# Designing a minibinder against a DUF732 protein

The target is a DUF732 domain-containing protein from Mycobacteriaceae, and the sequence used here may be just one domain of it. The binding site is a largely helical surface that mixes hydrophobic and acidic side chains.

Target sequence: MLMSCVALTLIVAPSAHADSEDFVDYIASRGEATKGMEYEIIDLGQAICGMFQAGGTVDDVWDTLTQRNNAAWIVGSINYLCPDYLYLLD

Starting binder, 93 residues: SIKDGVKDRLEDIIDRLKKAGFPDSLVEKFEDLLDKVDDAIDSGSPEAVQALKKTLAKLTVQVHIEKIFLPPSPEFPKIFKLIAEVFELLDQA

Backbone model:
Amino acid sequence: MLMSCVALTLIVAPSAHADSEDFVDYIASRGEATKGMEYEIIDLGQAICGMFQAGGTVDDVWDTLTQRNNAAWIVGSINYLCPDYLYLLD
Amino acid sequence: SIKDGVKDRLEDIIDRLKKAGFPDSLVEKFEDLLDKVDDAIDSGSPEAVQALKKTLAKLTVQVHIEKIFLPPSPEFPKIFKLIAEVFELLDQA
Repeated sequence: MLMSCVALTLIVAPSAHADSEDFVDYIASRGEATKGMEYEIIDLGQAICGMFQAGGTVDDVWDTLTQRNNAAWIVGSINYLCPDYLYLLD
Repeated sequence: SIKDGVKDRLEDIIDRLKKAGFPDSLVEKFEDLLDKVDDAIDSGSPEAVQALKKTLAKLTVQVHIEKIFLPPSPEFPKIFKLIAEVFELLDQA
């Protein structure tokens, strides 16, 4: 199982699914409504990671988001979906 | 060509965003991106192509946010497939 650049990844591993469930739980724990929207939540988190992969900053993502709790989305996406970008949370 | 492939797909995305009922302000941002493709790719500058990718990634987040307020549409998966294809083409530029 090779974890590499996003451009090479076509397969979602079972552990990635578990990380996605933890992401949804985290978003819910921050007061965001999650019932019936689990796929939409994961999709938005992955799109946030796509901004980092394209060279976006935390400020770029913050300015793009219109969520009640933008910080939860940024922290949650990095910690659960794209931890290679943890250095951006310094 | 890569340039023509990017432009054709962005034009298709724009048409599908309109059909799906996305806000005009978001459609205009995709039109602005389309207008920059020729100069960016013709420049030969990796930085200019990277700027296109950054913009497309930002617009992709905005499509996901706006999609929440729209009824389900067969256009959504087609839009995201086209976006993925544009990223693939830009990676080759």

The binder rests its third helix along this site, from the target's A54 and D60, across M51 and A47, to L44 and M37. All structures and outcomes here are computed by a model, and none has been tested in the laboratory. Each candidate makes substitutions in the best binder so far, called the parent, and is compared with it.

1. What does V61->A do, given that the binder's V61 lies against the target's A47, M51 and T64? Predicted binding is greatly reduced, and the model cannot place the binder reliably. Alanine lacks valine's two methyl branches, so it probably leaves a gap in the middle of the interface.

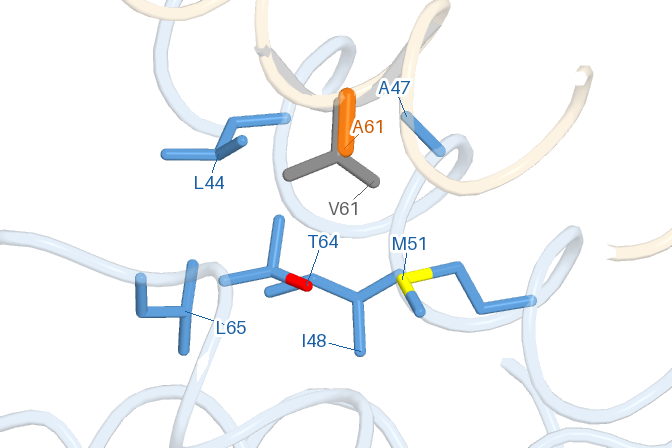
V61->A, laid onto the parent's pose near the target's A47, M51 and T64, with the old side chain gray, the new one orange and target residues blue. Dashes in these pictures mark polar contacts in a single prediction; the discussion ignores those that don't recur across predictions.

2. The binder's K54 touches the target's G55 and G56 and forms a salt bridge with D60, while its K58 rests on the target's M51 and T64. How does K54->S + K58->I fare? It scores far below the parent, with no dependable bound structure. Two long, positive side chains disappear together, so neither substitution can be singled out.

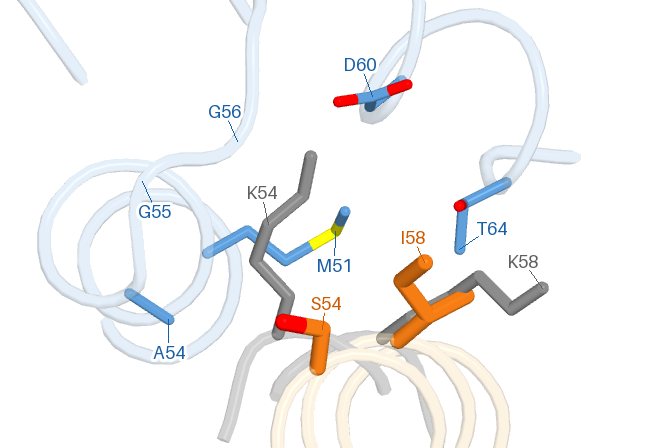
K54->S + K58->I beside the target's M51, G55, G56, D60 and T64.

3. What about Q50->L + K58->Y, where the binder's Q50 hydrogen-bonds to the backbone of the target's A54 and K58 covers the target's M51 and T64? The predicted effect is strongly negative, and the binder's position becomes uncertain. Leucine's side chain cannot hydrogen-bond and the tyrosine ring may be too broad, but either could be responsible.

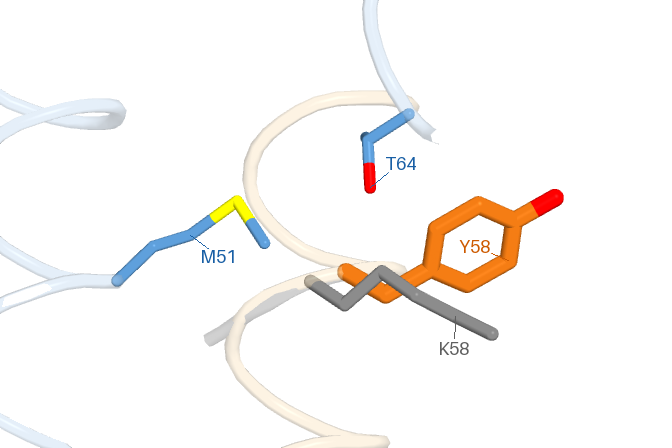
K58->Y next to the target's M51 and T64.

4. Does F76->D + A84->D matter, when both residues sit in the binder's fourth helix and have no consistent contact with the target? The candidate is far more likely to bind, by the model, and becomes the parent. Neither aspartate makes a lasting contact either, so the interface does not explain the gain. The pair may act indirectly, through the binder's fold or surface charge, and their separate shares are unknown.

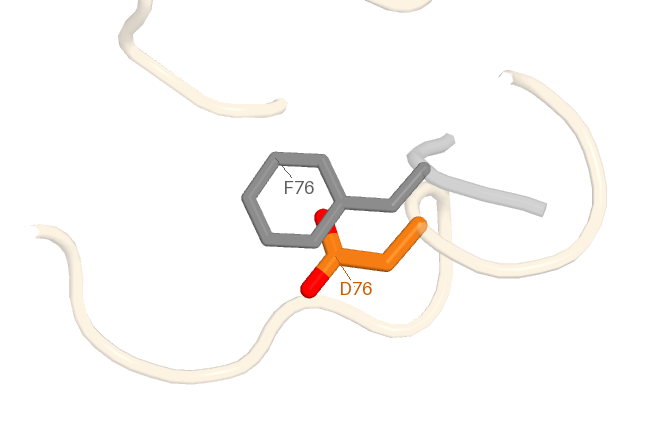
F76->D, with no target residue close enough to be drawn.

5. In this parent, K58 meets the target's M51 and T64, and H64 lies over the target's D43, L44 and A47. What follows from K58->V + H64->N? The pair is expected to reduce affinity. Valine keeps only the target's M51, and asparagine loses its A47. The binder's K67 gains a salt bridge with the target's D43, but this apparently does not make up for the smaller area covered.

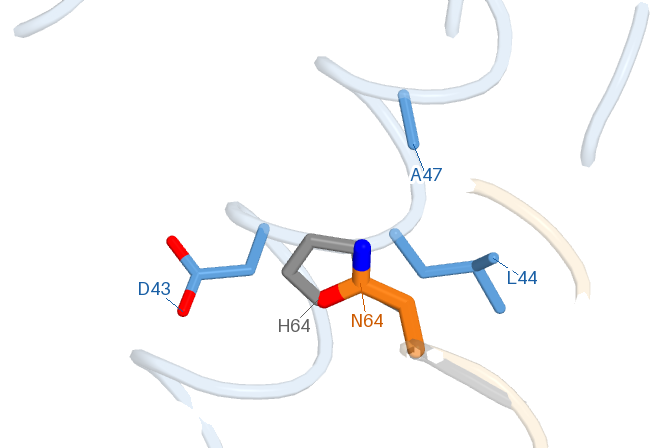
H64->N beside the target's D43, L44 and A47.

6. How does the model judge K58->P + I65->V, which alters the lysine on the target's M51 and T64 and the isoleucine on its L44 and L65? Predicted binding is reduced. Proline keeps the lysine's partners, but valine no longer reaches the target's L65, and the binder's K54 loses its salt bridge. Proline's tendency to distort helices and valine's shorter reach could both contribute.

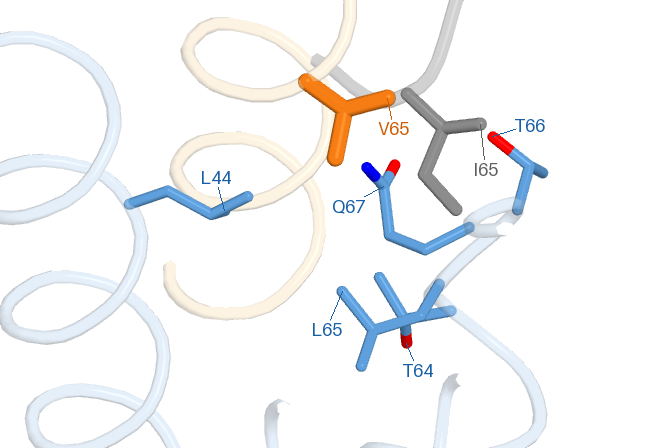
I65->V near the target's L44 and L65.

7. The parent's K54 touches the target's A54 and G55 and pairs with D60, and its I65 sits on the target's L44 and L65. Where does K54->T + I65->W land? It scores far below the parent. Threonine hydrogen-bonds to the backbone of the target's A54, while tryptophan keeps the isoleucine's partners and adds the target's Q67 and W73. The binder's K58 leaves the target's T64 for a salt bridge with D60. That shift hints at a disturbed fit despite the new contacts, though either substitution could cause it.

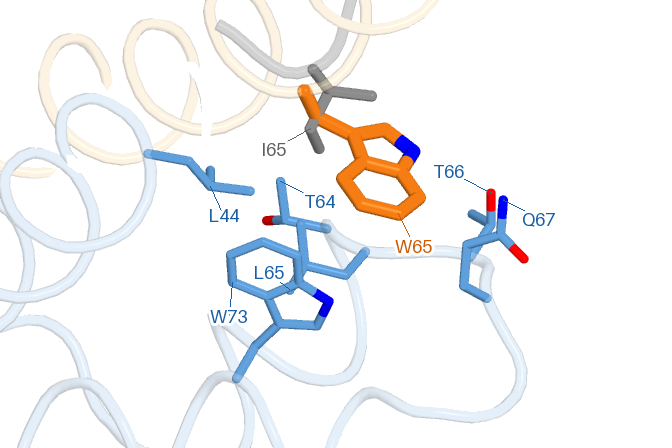
I65->W among the target's L44, L65, Q67 and W73.

8. What comes of K54->E + A57->F, with the binder's K54 paired to the target's D60 and its A57 against the target's M51? The pair is expected to reduce affinity sharply, and the model settles on no clear binding arrangement. Glutamate may be repelled by the target's D60, and phenylalanine may not fit where alanine does. This candidate cannot separate the two.

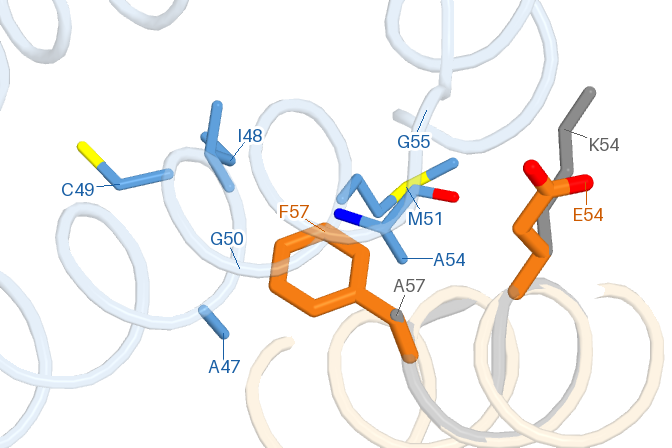
K54->E + A57->F, laid onto the parent's pose near the target's G50, M51, A54 and G55.

9. What is the effect of I65->E alone, at the binder's contact with the target's L44 and L65? The predicted effect is negative. Glutamate still touches both leucines, and it hydrogen-bonds to the target's T66, backbone included, and Q67. Those bonds probably fail to repay the cost of drawing a charge out of water and setting it beside hydrophobic side chains.

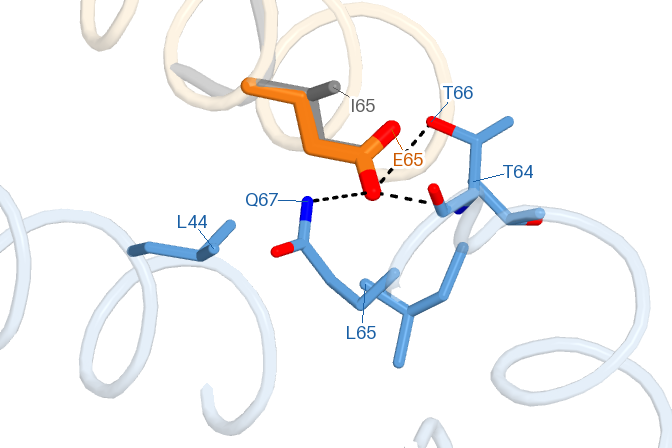
I65->E beside the target's L44, L65, T66 and Q67.

10. The binder's I68, toward the end of the third helix, touches only the target's M37. What does I68->F do? Predicted binding is improved, and this candidate becomes the parent, keeping both aspartates from candidate 4. The ring stays on the target's M37 and also reaches E40, I41, L44 and W73. It seems to fill a mostly hydrophobic hollow that isoleucine leaves open.

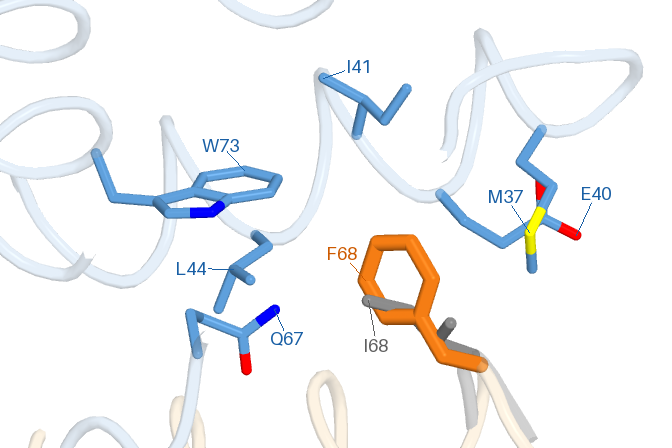
I68->F among the target's M37, E40, I41, L44 and W73.

11. What happens with T60->M + V61->L, where the binder's T60 grazes the target's A47 and V61 nestles among its A47, I48, M51 and T64? The candidate is much less likely to bind, by the model. Methionine remains peripheral and leucine keeps valine's partners, but the binder's I65 slips off the target's L44 and onto T64. The larger leucine may push the helix out of place, although methionine cannot be ruled out.

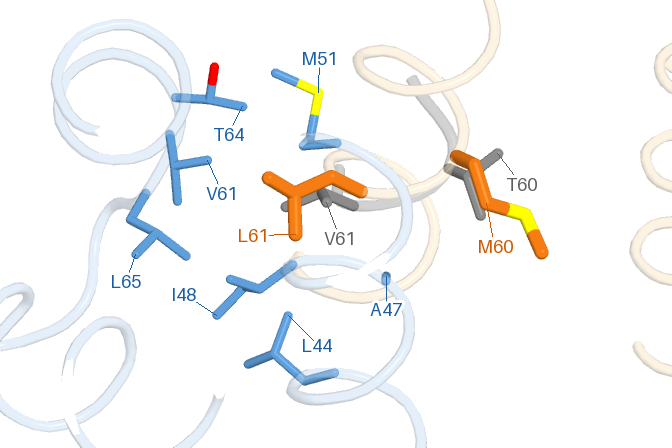
T60->M + V61->L near the target's L44, A47, I48, M51 and T64.

12. How does A57->F fare by itself, at the binder's contact with the target's M51? Predicted binding falls steeply, and the model finds no trustworthy placement. The helices probably lie too close here to admit a ring. This substitution could therefore account for candidate 8, which leaves the role of K54->E open.

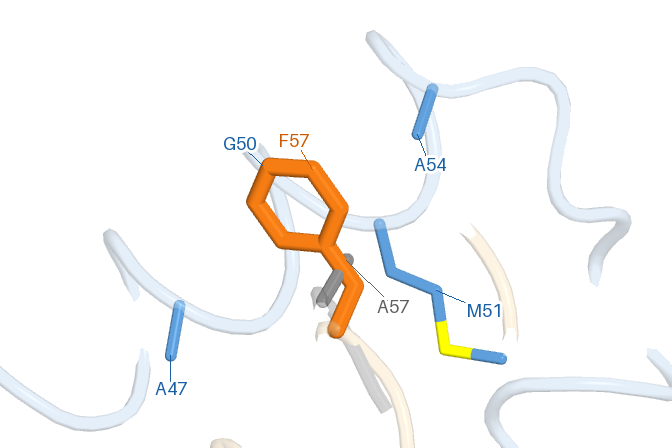
A57->F beside the target's A47, G50, M51 and A54.

13. The binder's Q50 hydrogen-bonds to the backbone of the target's A54. What changes with Q50->N? Predicted binding is essentially unchanged, and the parent stays. The shorter asparagine only brushes the target's A54, and the binder's K54 also loses its salt bridge with the target's D60. Neither polar link seems essential, perhaps because water competes well for such partners at the edge of an interface.

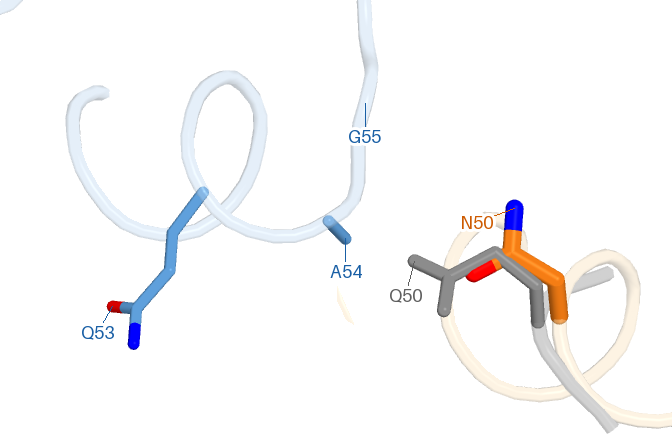
Q50->N near the target's Q53, A54 and G55.

14. What of K53->P + I65->V, given that the binder's K53 only skims the target's A54, while I65 rests on the target's L44 and L65? It scores below the parent. Proline makes the same faint contact, and valine again loses the target's L65. The repeat of candidate 6 suggests that valine is too short, but both candidates also put a proline in the helix.

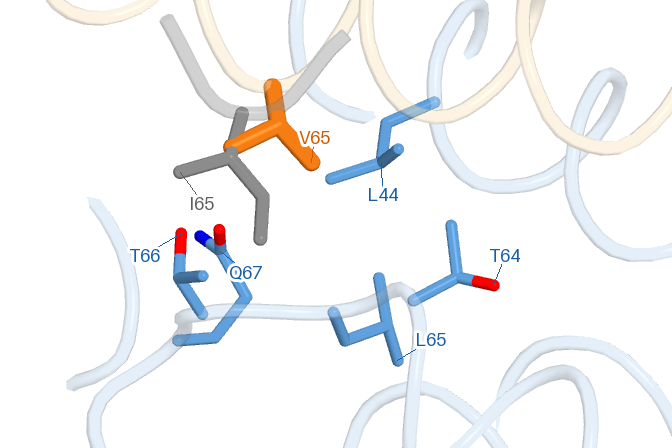
I65->V beside the target's L44, T64 and L65.

15. How does this parent respond to K53->L + V61->A, which alters the marginal contact with the target's A54 and the central one with its A47, I48, M51 and T64? The predicted effect is negative. Leucine stays marginal, alanine keeps only the target's M51, and the binder's K58 loses hold of that methionine. Since V61->A is harmful alone in candidate 1, an underfilled center is the likelier cause.

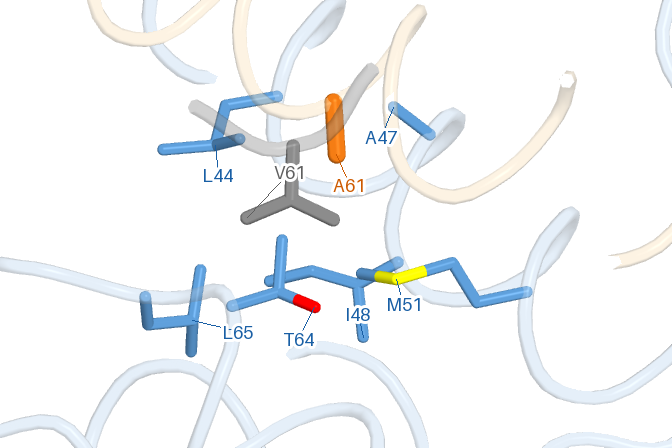
V61->A near the target's A47, I48, M51 and T64.

16. The parent's K54 touches the target's A54 and pairs with D60, and its F68 meets the target's M37, E40, I41, L44 and W73. What does K54->N + F68->Y bring? It is expected to reduce affinity greatly. Asparagine has no salt bridge and just grazes the target's A54 and G55, while tyrosine loses the target's E40 and I41. The added hydroxyl may sit poorly in the hollow, but the loss of the lysine may matter too.

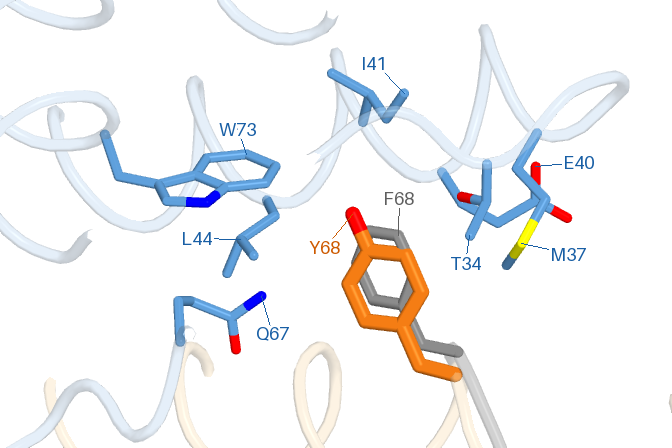
F68->Y among the target's M37, E40, I41, L44 and W73.

17. What does K58->I do alone, where the binder's lysine lies across the target's M51 and T64? The candidate scores about level with the parent, which is kept. Isoleucine holds both contacts, suggesting that lysine contributes through its hydrocarbon stem more than its charge. That casts suspicion on K54->S in candidate 2, though the parent there is different.

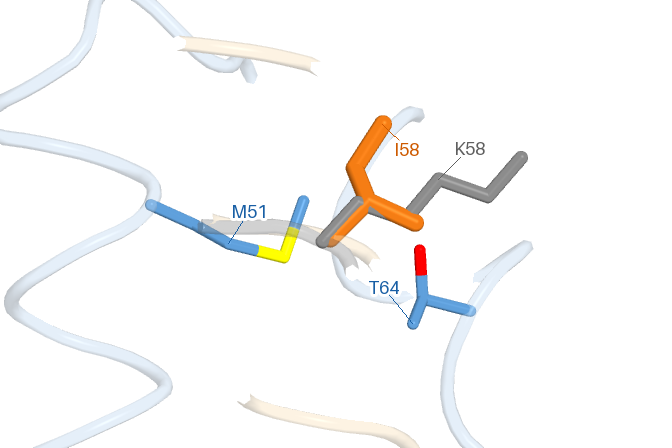
K58->I against the target's M51 and T64.

18. How does K54->R compare with the lysine, which touches the target's A54 and forms a salt bridge with D60? The predicted effect is neutral, so the lysine stays. Arginine keeps the contact with the target's A54 but makes no salt bridge. A long, positive side chain may suit this acidic neighborhood even without direct pairing.

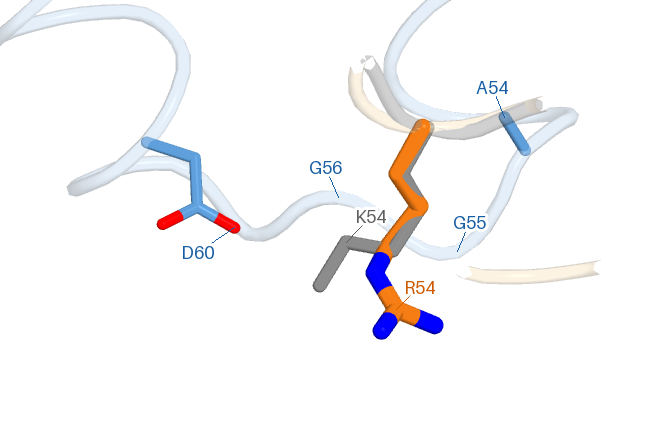
K54->R near the target's A54, G55, G56 and D60.

19. What results from V61->N, at the binder position surrounded by the target's A47, I48, M51 and T64? Predicted binding is greatly reduced, and the bound arrangement is no longer well defined. Asparagine is close to valine in size, but its polar amide probably finds few partners in this largely hydrophobic patch.

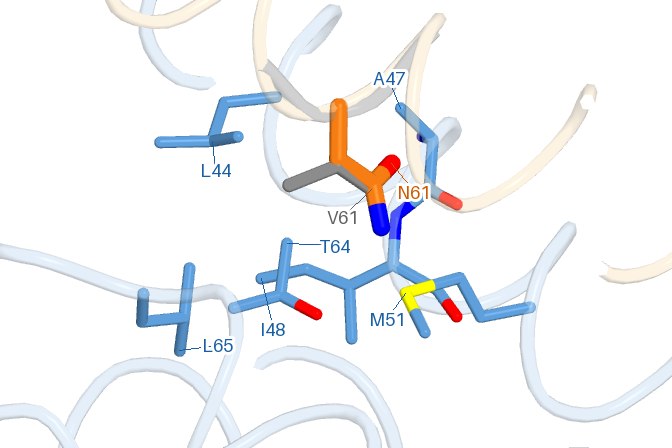
V61->N, laid onto the parent's pose near the target's A47, I48, M51 and T64.

The best design overall is candidate 10, which carries I68->F + F76->D + A84->D. It scores far above the starting binder, and its interface is predicted with confidence.

Final binder: SIKDGVKDRLEDIIDRLKKAGFPDSLVEKFEDLLDKVDDAIDSGSPEAVQALKKTLAKLTVQVHIEKFFLPPSPEDPKIFKLIDEVFELLDQA

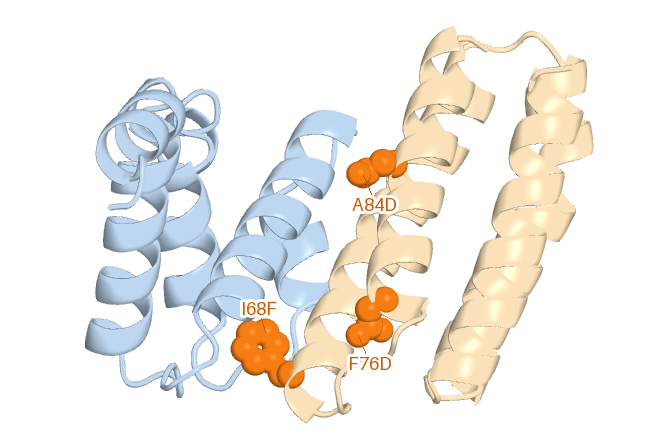
The final complex, with the target pale blue, the binder pale orange and the side chains that differ from the start as orange spheres.

For this target, the predictions favor a helix whose hydrophobic side chains are closely matched to the room available. Binder position 57 suits a small alanine against the target's M51, position 61 a valine among its A47, I48, M51 and T64, and position 65 an isoleucine spanning its L44 and L65. Position 68 does better with phenylalanine, which reaches the hollow lined by the target's M37, I41, L44 and W73. The binder's H64 and Q62 also touch the target, but neither is tested alone.

The edges appear more forgiving. Binder position 50 accepts glutamine or asparagine, 58 accepts lysine or isoleucine, and 54 accepts lysine or arginine, with no strict need for the salt bridge. The aspartates at 76 and 84 are favored as a pair, for reasons the contacts do not reveal.

The clearest things to avoid, by the model, are a bulky ring at binder position 57, a smaller or polar residue at 61, and a negative charge at 65. Leucine at 61, valine or tryptophan at 65, asparagine at 64, tyrosine at 68, shorter or acidic residues at 54, and prolines in the third helix also warrant caution, though each appears only alongside another substitution.